# Substitutions in a minibinder against chymotrypsin BII

The starting design is a 78-residue minibinder that rests three strands against its target, chymotrypsin BII from Penaeus vannamei, and extends a loop into the active site.

Target sequence: IVGGVEATPHSWPHQAALFIDDMYFCGGSLISSEWVLTAAHCMDGAGFVEVVLGAHNIRQNEASQVSITSTDFFTHENWNSWLLTNDIALIKLPSPVSLNSNIKTVKLPSSDVAVGTTVTPTGWGRPLDSAGGISDVLRQVDVPIMTNDDCDAVYGIVGNGVVCIDSEGGKGTCNGDSGGPLNLNGMTYGITSFGSSAGCEVGYPDAFTRVYYYLDWIEQKTGVTP

Starting binder: MTDEERQRRIEELLEELEKRMEIAGVIFKEGKVIILFEDPDDPNSPGPLRFVKIDEEEVEKMNVEELIELVERRRREQ

Folding the sequences together gives this model.
């Protein structure tokens, strides 16, 4: 997360850290006691994932942290790595996780997000383009939703399954934030998907999978609804 | 070696490693050291990060040159 601040510890209790195949690091969102929502580009070709819940400082073992390994996941059947379309995946936990003040579910949206609405992406991704690494602590930034037309003018691949934020002022997501939530009012409206190869702080839009567009797919796989 | 002495030795080695290699971070988890890197196959932001995982007991027994060699080997094996 660039241009943001350290989150209050455990204020995003649905935020997951994902360690995939002992090789890839991504974010995710706990949407029920048994299901984690993430990006297809994180999970494509994966054999197993370690899900860490209840974390604030990911650099250290914290007493609040719960670690769960899963081999049961669903990448969208029409995931396209060329066009970055249908960038959505689900991880089934082997048993229901115990919820507490540090580990809670996030809701799915019952309506789409309006242009100009302030939303909050979160993650442990790089806090600066000049930073040597990820953030030790969970970070957040407040950014407005932009039009898909303006986002598509930059990327050319922005369809109805995508939602974008305006990164003006060097605010948005960065490497390691992939698969994480786009927060508003106890709901996630997005899954961190893609941005500019020119850098995170350059002011180009950041793109998210539009969760509202995939509500039927999520329900079909998990039974989870808004 | 005490748990405090082990941790100090590992942190000193990782500080030296960070001077010698481009790494995207370090995570300590369940007796492992996780060393993160940018994904060379996905330079786009926000992409997933890659990592290697090494036992703390192995790391504490190394000098910085041995650690560099192990990390580079583990990356090539991916």
């Amino acid at each position: 997360i660039v241009g943001g601040v350290e989150a209050t510890p455990h204020s995003w209790p649905h935020q997951a850290a994902l360690f995939i195949d002992d090789m890839y690091f991504c974010g995710g969102s706990l949407i029920s006691s048994e299901w984690v929502l993430t990006a297809a580009h994180c999970m494509d070709g994966a054999g197993f994932v370690e899900v860490v819940l209840g974390a604030h400082n990911i650099r250290q073992n914290e007493a609040s942290q719960v670690s769960i390994t899963s081999t049961d996941f669903f990448t969208h059947e029409n995931w396209n790595s060329w066009l970055l379309t249908n960038d959505i995946a689900l991880i089934k936990l082997p048993s229901p996780v115990s919820l507490n003040s540090n580990i809670k579910t996030v809701k799915l949206p019952s309506s789409d997000v309006a242009v100009g609405t302030t939303v909050t992406p979160t993650g442990w991704g790089r806090p600066l383009d000049s930073a040597g690494g990820i953030s030790d602590v969970l970070r957040q930034v407040d950014v407005p939703i932009m039009t898909n037309d303006d986002c598509d003018a930059v990327y050319g691949i922005v369809g109805n399954g995508v939602v974008c934020i305006d990164s003006e002022g060097g605010k948005g997501t960065c490497n390691g934030d992939s698969g994480g939530p786009l927060n508003l009012n106890g709901m996630t409206y997005g899954i961190t998907s893609f941005g500019s190869s020119a850098g995170c702080e350059v002011g180009y839009p950041d793109a998210f999978t539009r969760v509202y567009y995939y509500l039927d797919w999520i329900e079909q796989k998990t039974g989870v609804t808004p | 070696m005490t748990d405090e002495e082990r941790q100090r030795r590992i942190e000193e080695l990782l500080e030296e490693l960070e001077k010698r290699m481009e790494i995207a971070g370090v995570i300590f988890k369940e007796g492992k050291v996780i060393i993160l890197f940018e994904d060379p196959d996905d330079p786009n932001s926000p992409g997933p990060l890659r990592f290697v995982k090494i036992d703390e007991e192995e790391v504490e027994k190394m000098n910085v040159e041995e650690l560099i060699e192990l990390v580079e080997r583990r990356r090539r094996e991916q």

Binder strand 1 runs along target R59 and I134, strand 3 pairs with target M23 and F25, and the loop around binder P46 reaches target S178. All structures and binding effects described here are computed predictions, not measurements. Each variant is made from, and compared with, the best design so far.

## Strand 1 and the active-site loop

Q: Binder A24 makes a backbone hydrogen bond with target I134, while binder F28 lies against target R59 and bonds to its backbone. What do A24E and F28Y do together?

A: Predicted affinity decreases. E24 forms a salt bridge with target R126, but Y28 scarcely reaches the target, and binder E11 loses its salt bridge to target R59. The losses may outweigh the gain.

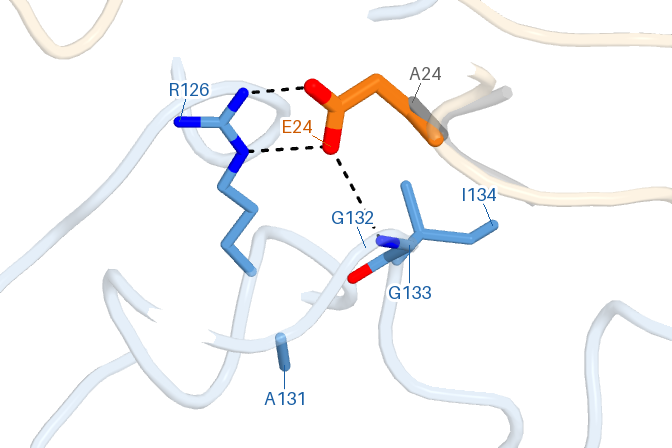
A24E near target R126 and I134, with the old side chain gray, the new one orange and target residues blue. Dashes in these pictures mark polar contacts in a single prediction; the text counts only contacts that most of the models share.

Q: Binder P46 nestles against target T173, C174, T192 and F194, and binder R50 against target Y24. What follows from P46L with R50I?

A: Predicted affinity is far lower, and no reliable bound arrangement emerges. Proline may be needed to shape the loop, but neither substitution is tested alone.

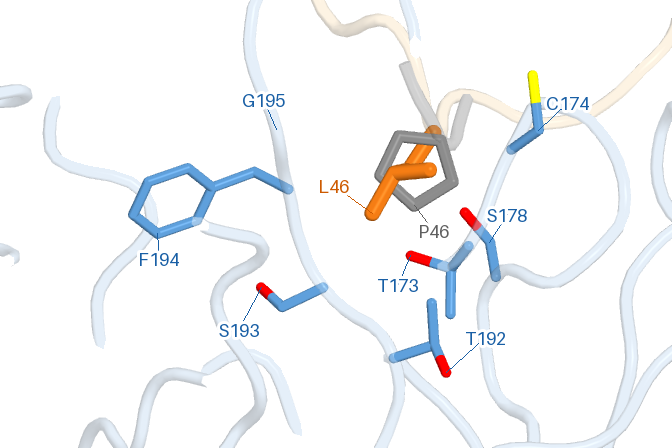
P46L among target T173, C174, S178 and F194.

Q: How does A24E fare alone, at the backbone contact with target I134?

A: It is predicted to bind more weakly. The salt bridge to target R126 forms again, while binder E11 loses its bridge to target R59 and binder F28 its packing there. In this setting, the new charge pair seems not to repay those losses.

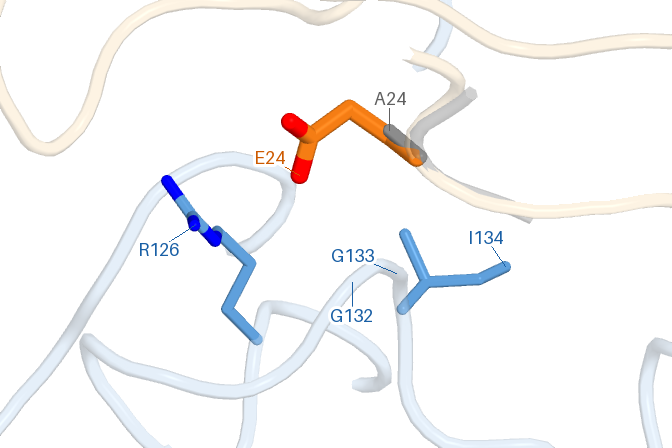
A24E beside target R126, G133 and I134.

Q: Binder V26 only grazes target R59. What does V26E do?

A: Predicted affinity decreases sharply, with no dependable placement of the binder. Valine favors strands, so it may support the binder's own structure despite its minimal target contact.

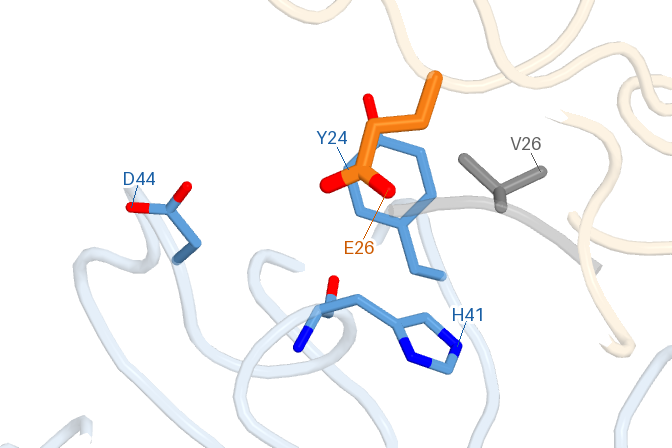
V26E near target Y24, H41 and D44, with the old binder laid onto the new pose.

Q: Binder N44 has only marginal contact with target N175 and G195. What about N44L?

A: This is a poorer predicted binder. Leucine meets target L84 and F194, but binder E11 and I27 lose contacts, suggesting that the added hydrophobic packing comes at a cost elsewhere.

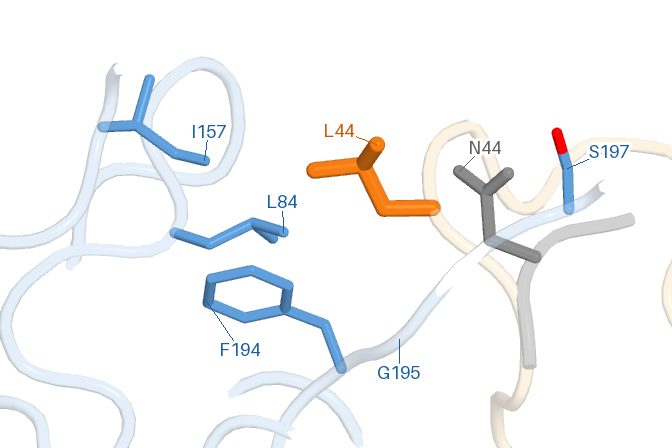
N44L beside target L84, F194 and G195.

## Along strand 1

Q: Binder K29 rests on target F19 and V52, forms a salt bridge with target E50 and hydrogen-bonds to target S67. How does K29L compare?

A: Predicted affinity is about the same. Leucine keeps the hydrophobic contacts and drops the polar ones. A new salt bridge from binder E18 to target R59 may compensate.

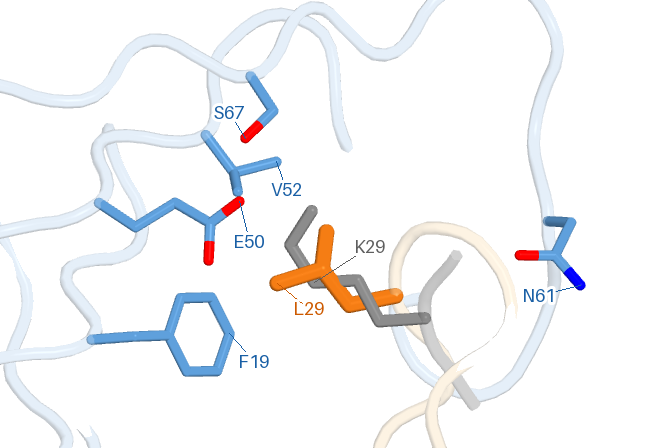
K29L among target F19, E50, V52 and S67.

Q: Binder A24 holds target I134 through its backbone. What happens with A24L?

A: Predicted affinity hardly changes. Leucine retains that bond and lies against target G132 and G133, a gain perhaps offset by lost packing at binder I27.

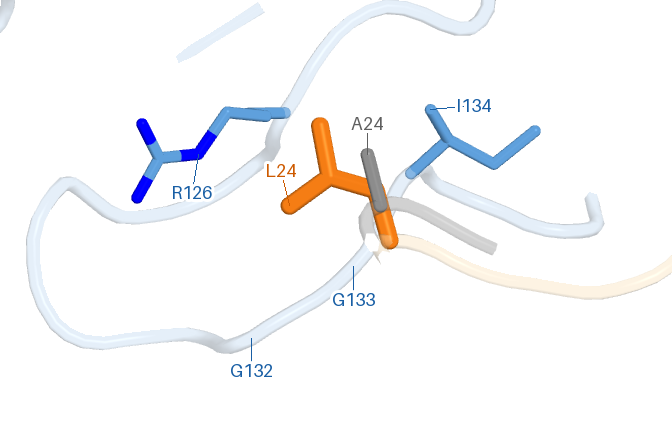
A24L beside target G132, G133 and I134.

Q: Binder E30, just past the strand, sits near the like-charged target E50, and its backbone bonds to target N61. What does E30H do?

A: Predicted affinity is lower. Histidine removes the repulsion but only brushes target N61 and S67. Removing the charge without supplying a hydrogen bond may be insufficient.

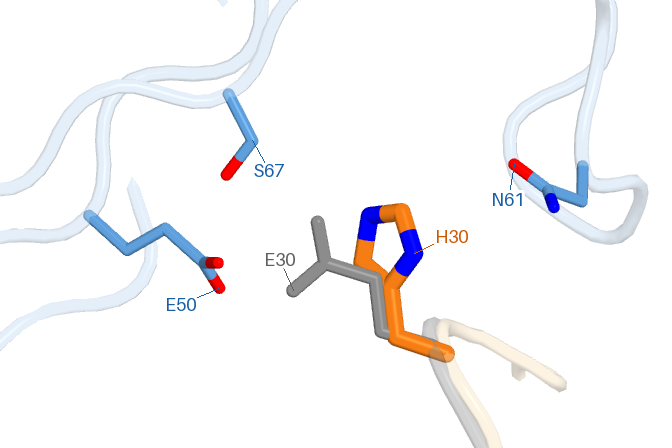
E30H near target E50, N61 and S67.

Q: Binder A24 bonds to target I134, and binder G25 skims target G132 to I134. How do A24Q and G25F fare?

A: The pair is predicted to bind more weakly. Q24 now bonds to target G132 and G133, while F25 contacts target R59 and I134 to D136. The added bulk may shift the strand, though either substitution could be responsible.

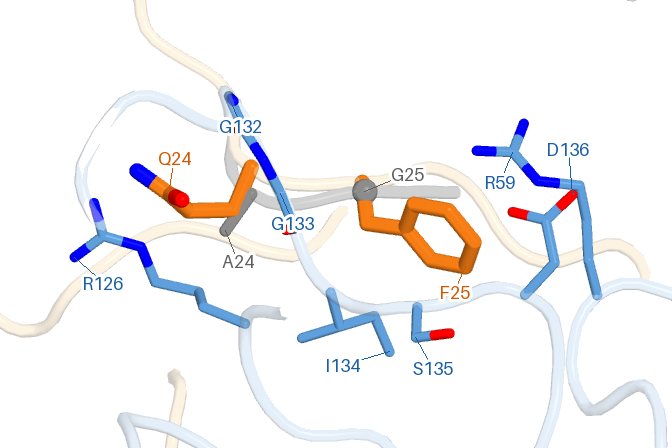
A24Q and G25F near target R59, G133, I134 and D136.

Q: Binder I27 touches target F19, F25, I58, R59 and I134. What is the effect of I27A?

A: Predicted affinity increases, and I27A is carried forward. Alanine keeps only target F19 and I58, but binder F28 switches its backbone bond to target I58, and binder E18 and V26 engage target R59. A smaller side chain probably lets the strand settle more comfortably.

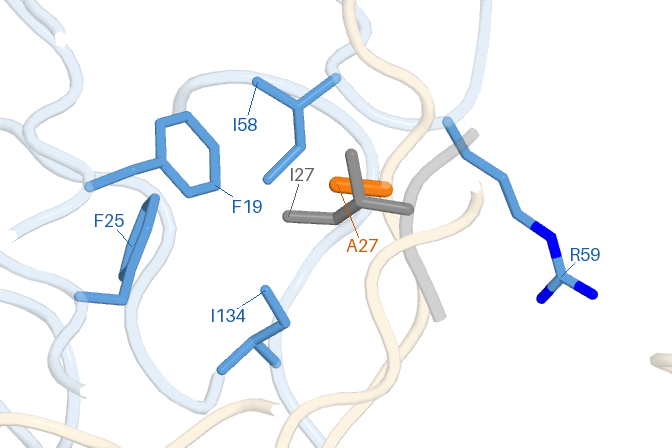
I27A among target F19, F25, I58, R59 and I134.

## The loop, the tail and strand 3

Q: Binder N44 now leans on target S197. What does N44H do?

A: Predicted affinity is essentially unchanged. Histidine touches target L84 and bonds to the backbone of target S81, apparently an even trade.

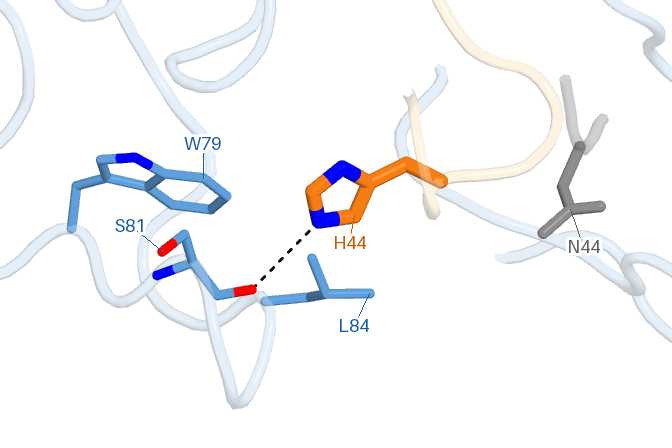
N44H near target W79, S81 and L84, with the old binder laid onto the new pose.

Q: The binder's terminal Q78 rests against target M23. How does Q78Y compare?

A: It is a much poorer predicted binder. Tyrosine still touches target M23, and the contact changes elsewhere do not explain so large a drop.

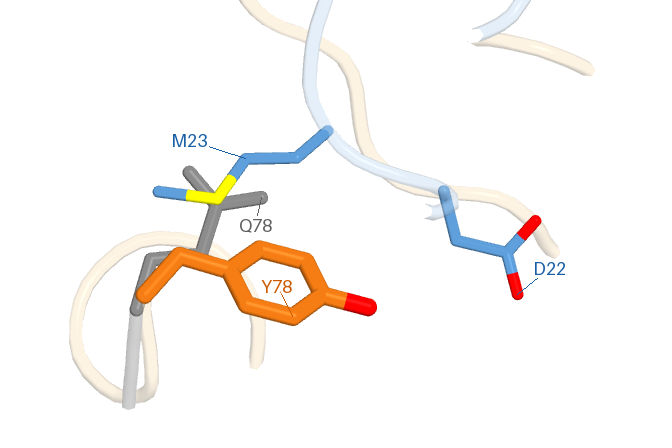
Q78Y beside target D22 and M23.

Q: Binder K53 forms salt bridges with target D22 and E50. What follows from K53N?

A: Predicted affinity stays about level. Asparagine hydrogen-bonds to target D22, so a neutral polar partner may suffice here.

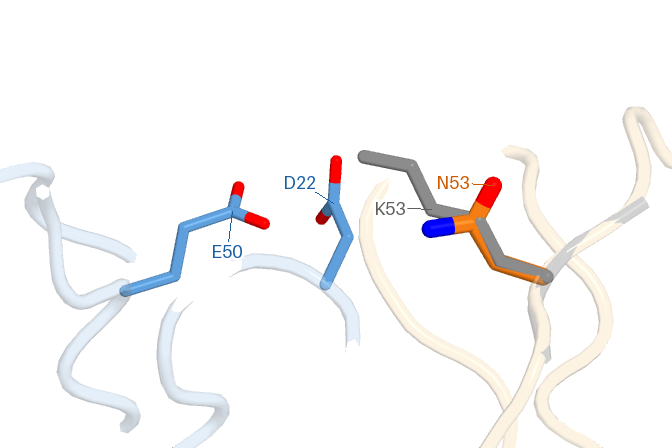
K53N near target D22 and E50.

## Helix 1, strand 1 and the loops

Q: Binder A24 bonds to target I134, while binder F28 bonds to target I58 and lies on target R59. What do A24E and F28Y do with A27 present?

A: Predicted affinity decreases. E24 pairs with target R126 and Y28 reaches target Q60, but binder E38 loses its hold on target N175, which may contribute.

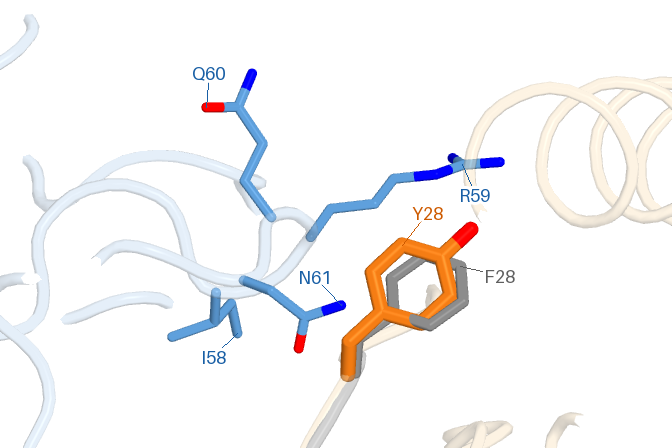
F28Y beside target I58, R59 and Q60.

Q: Binder E15 hardly reaches target R59, and binder E30 now bonds to target S67, still near target E50. What about E15N with E30N?

A: Predicted affinity is similar. N15 remains peripheral, while N30 hydrogen-bonds to both target E50 and S67. Contacts lost around the active-site loop may cancel that benefit.

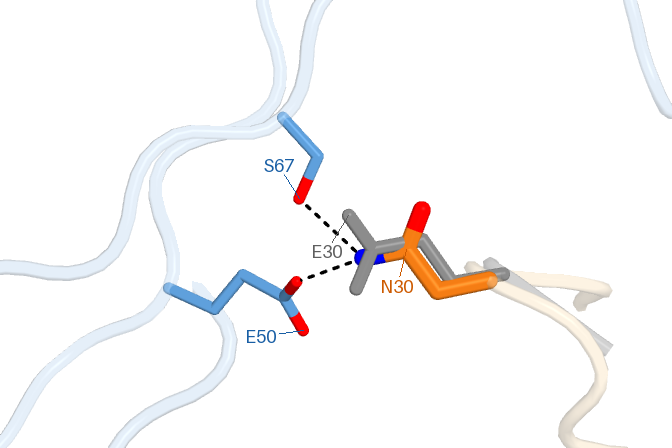
E30N beside target E50 and S67.

Q: Binder S45 shares a backbone hydrogen bond with target G195. What does S45P do?

A: The variant is predicted to bind more tightly and becomes the best design so far. Proline keeps the bond and adds packing against target C174, S196 and C200. Its ring probably also stiffens the loop in its bound shape.

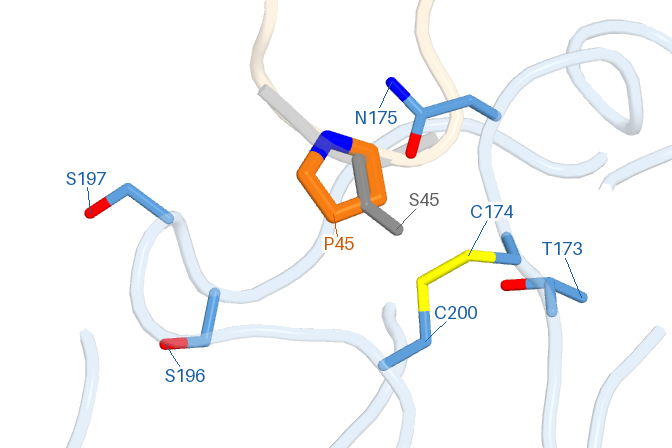
S45P among target C174, S196 and C200.

Q: Binder A24 still bonds to target I134, and binder E30 to target S67, close to target E50. How do A24E and E30N fare together?

A: Predicted affinity is higher, and both substitutions are kept. E24 forms its salt bridge with target R126, and N30 replaces repulsion from target E50 with a hydrogen bond. Neither earns the credit alone. Since A24E lowers predicted affinity in the starting design, its value probably depends on the surrounding sequence.

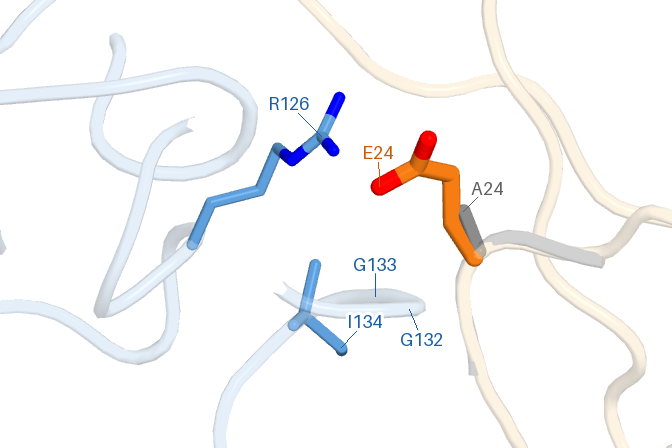
A24E near target R126, G133 and I134.

Q: Binder E15 grazes target R59, and binder N30 bonds to target E50 and S67. What do E15D and N30R do?

A: Predicted affinity is lower. D15 gains a salt bridge with target R59, but R30 loses both hydrogen bonds and does not pair with target E50. Arginine may be too long for this spot, though its effect is not isolated.

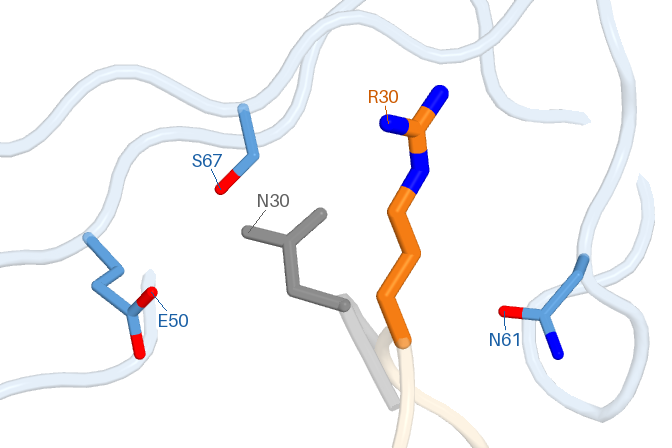
N30R near target E50, N61 and S67.

## The whole interface

The best design overall carries A24E, I27A, E30N and S45P. Its predicted affinity is far higher than that of the starting design, and its interface is modelled with confidence.

Final binder: MTDEERQRRIEELLEELEKRMEIEGVAFKNGKVIILFEDPDDPNPPGPLRFVKIDEEEVEKMNVEELIELVERRRREQ

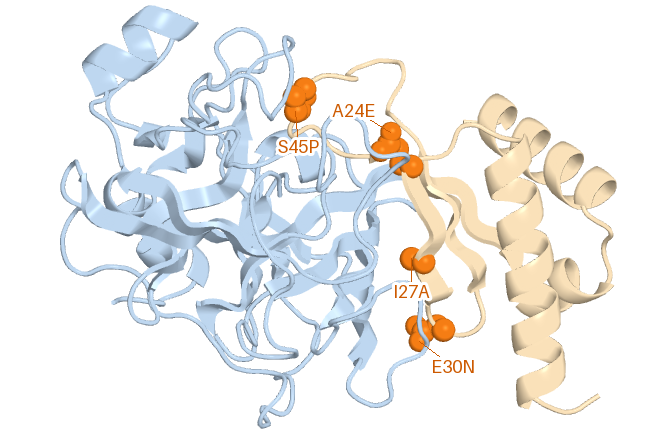
The final complex, with the target pale blue, the binder pale orange and side chains that differ from the start as orange spheres.

The predictions favor a proline-rich loop in the active site, with binder P45 against target C174 and C200 and binder P46 beside target S178. Binder L49 and F51, never substituted here, supply hydrophobic packing and backbone pairing along target M23 to F25.

On strand 1, they favor a small side chain at binder position 27, flanked by V26 and F28. With A27 and P45 present, they also favor the combination of glutamate at 24, facing target R126, and short, neutral asparagine at 30, bonding to target E50 and S67. The charges on binder K29 and K53 appear dispensable.

The predictions most strongly disfavor V26E, Q78Y and the P46L and R50I pair. They also disfavor N44L, the bulkier A24Q and G25F pair, and the variants with histidine or arginine at 30. A new contact is best judged together with what the rest of the interface gives up to make it.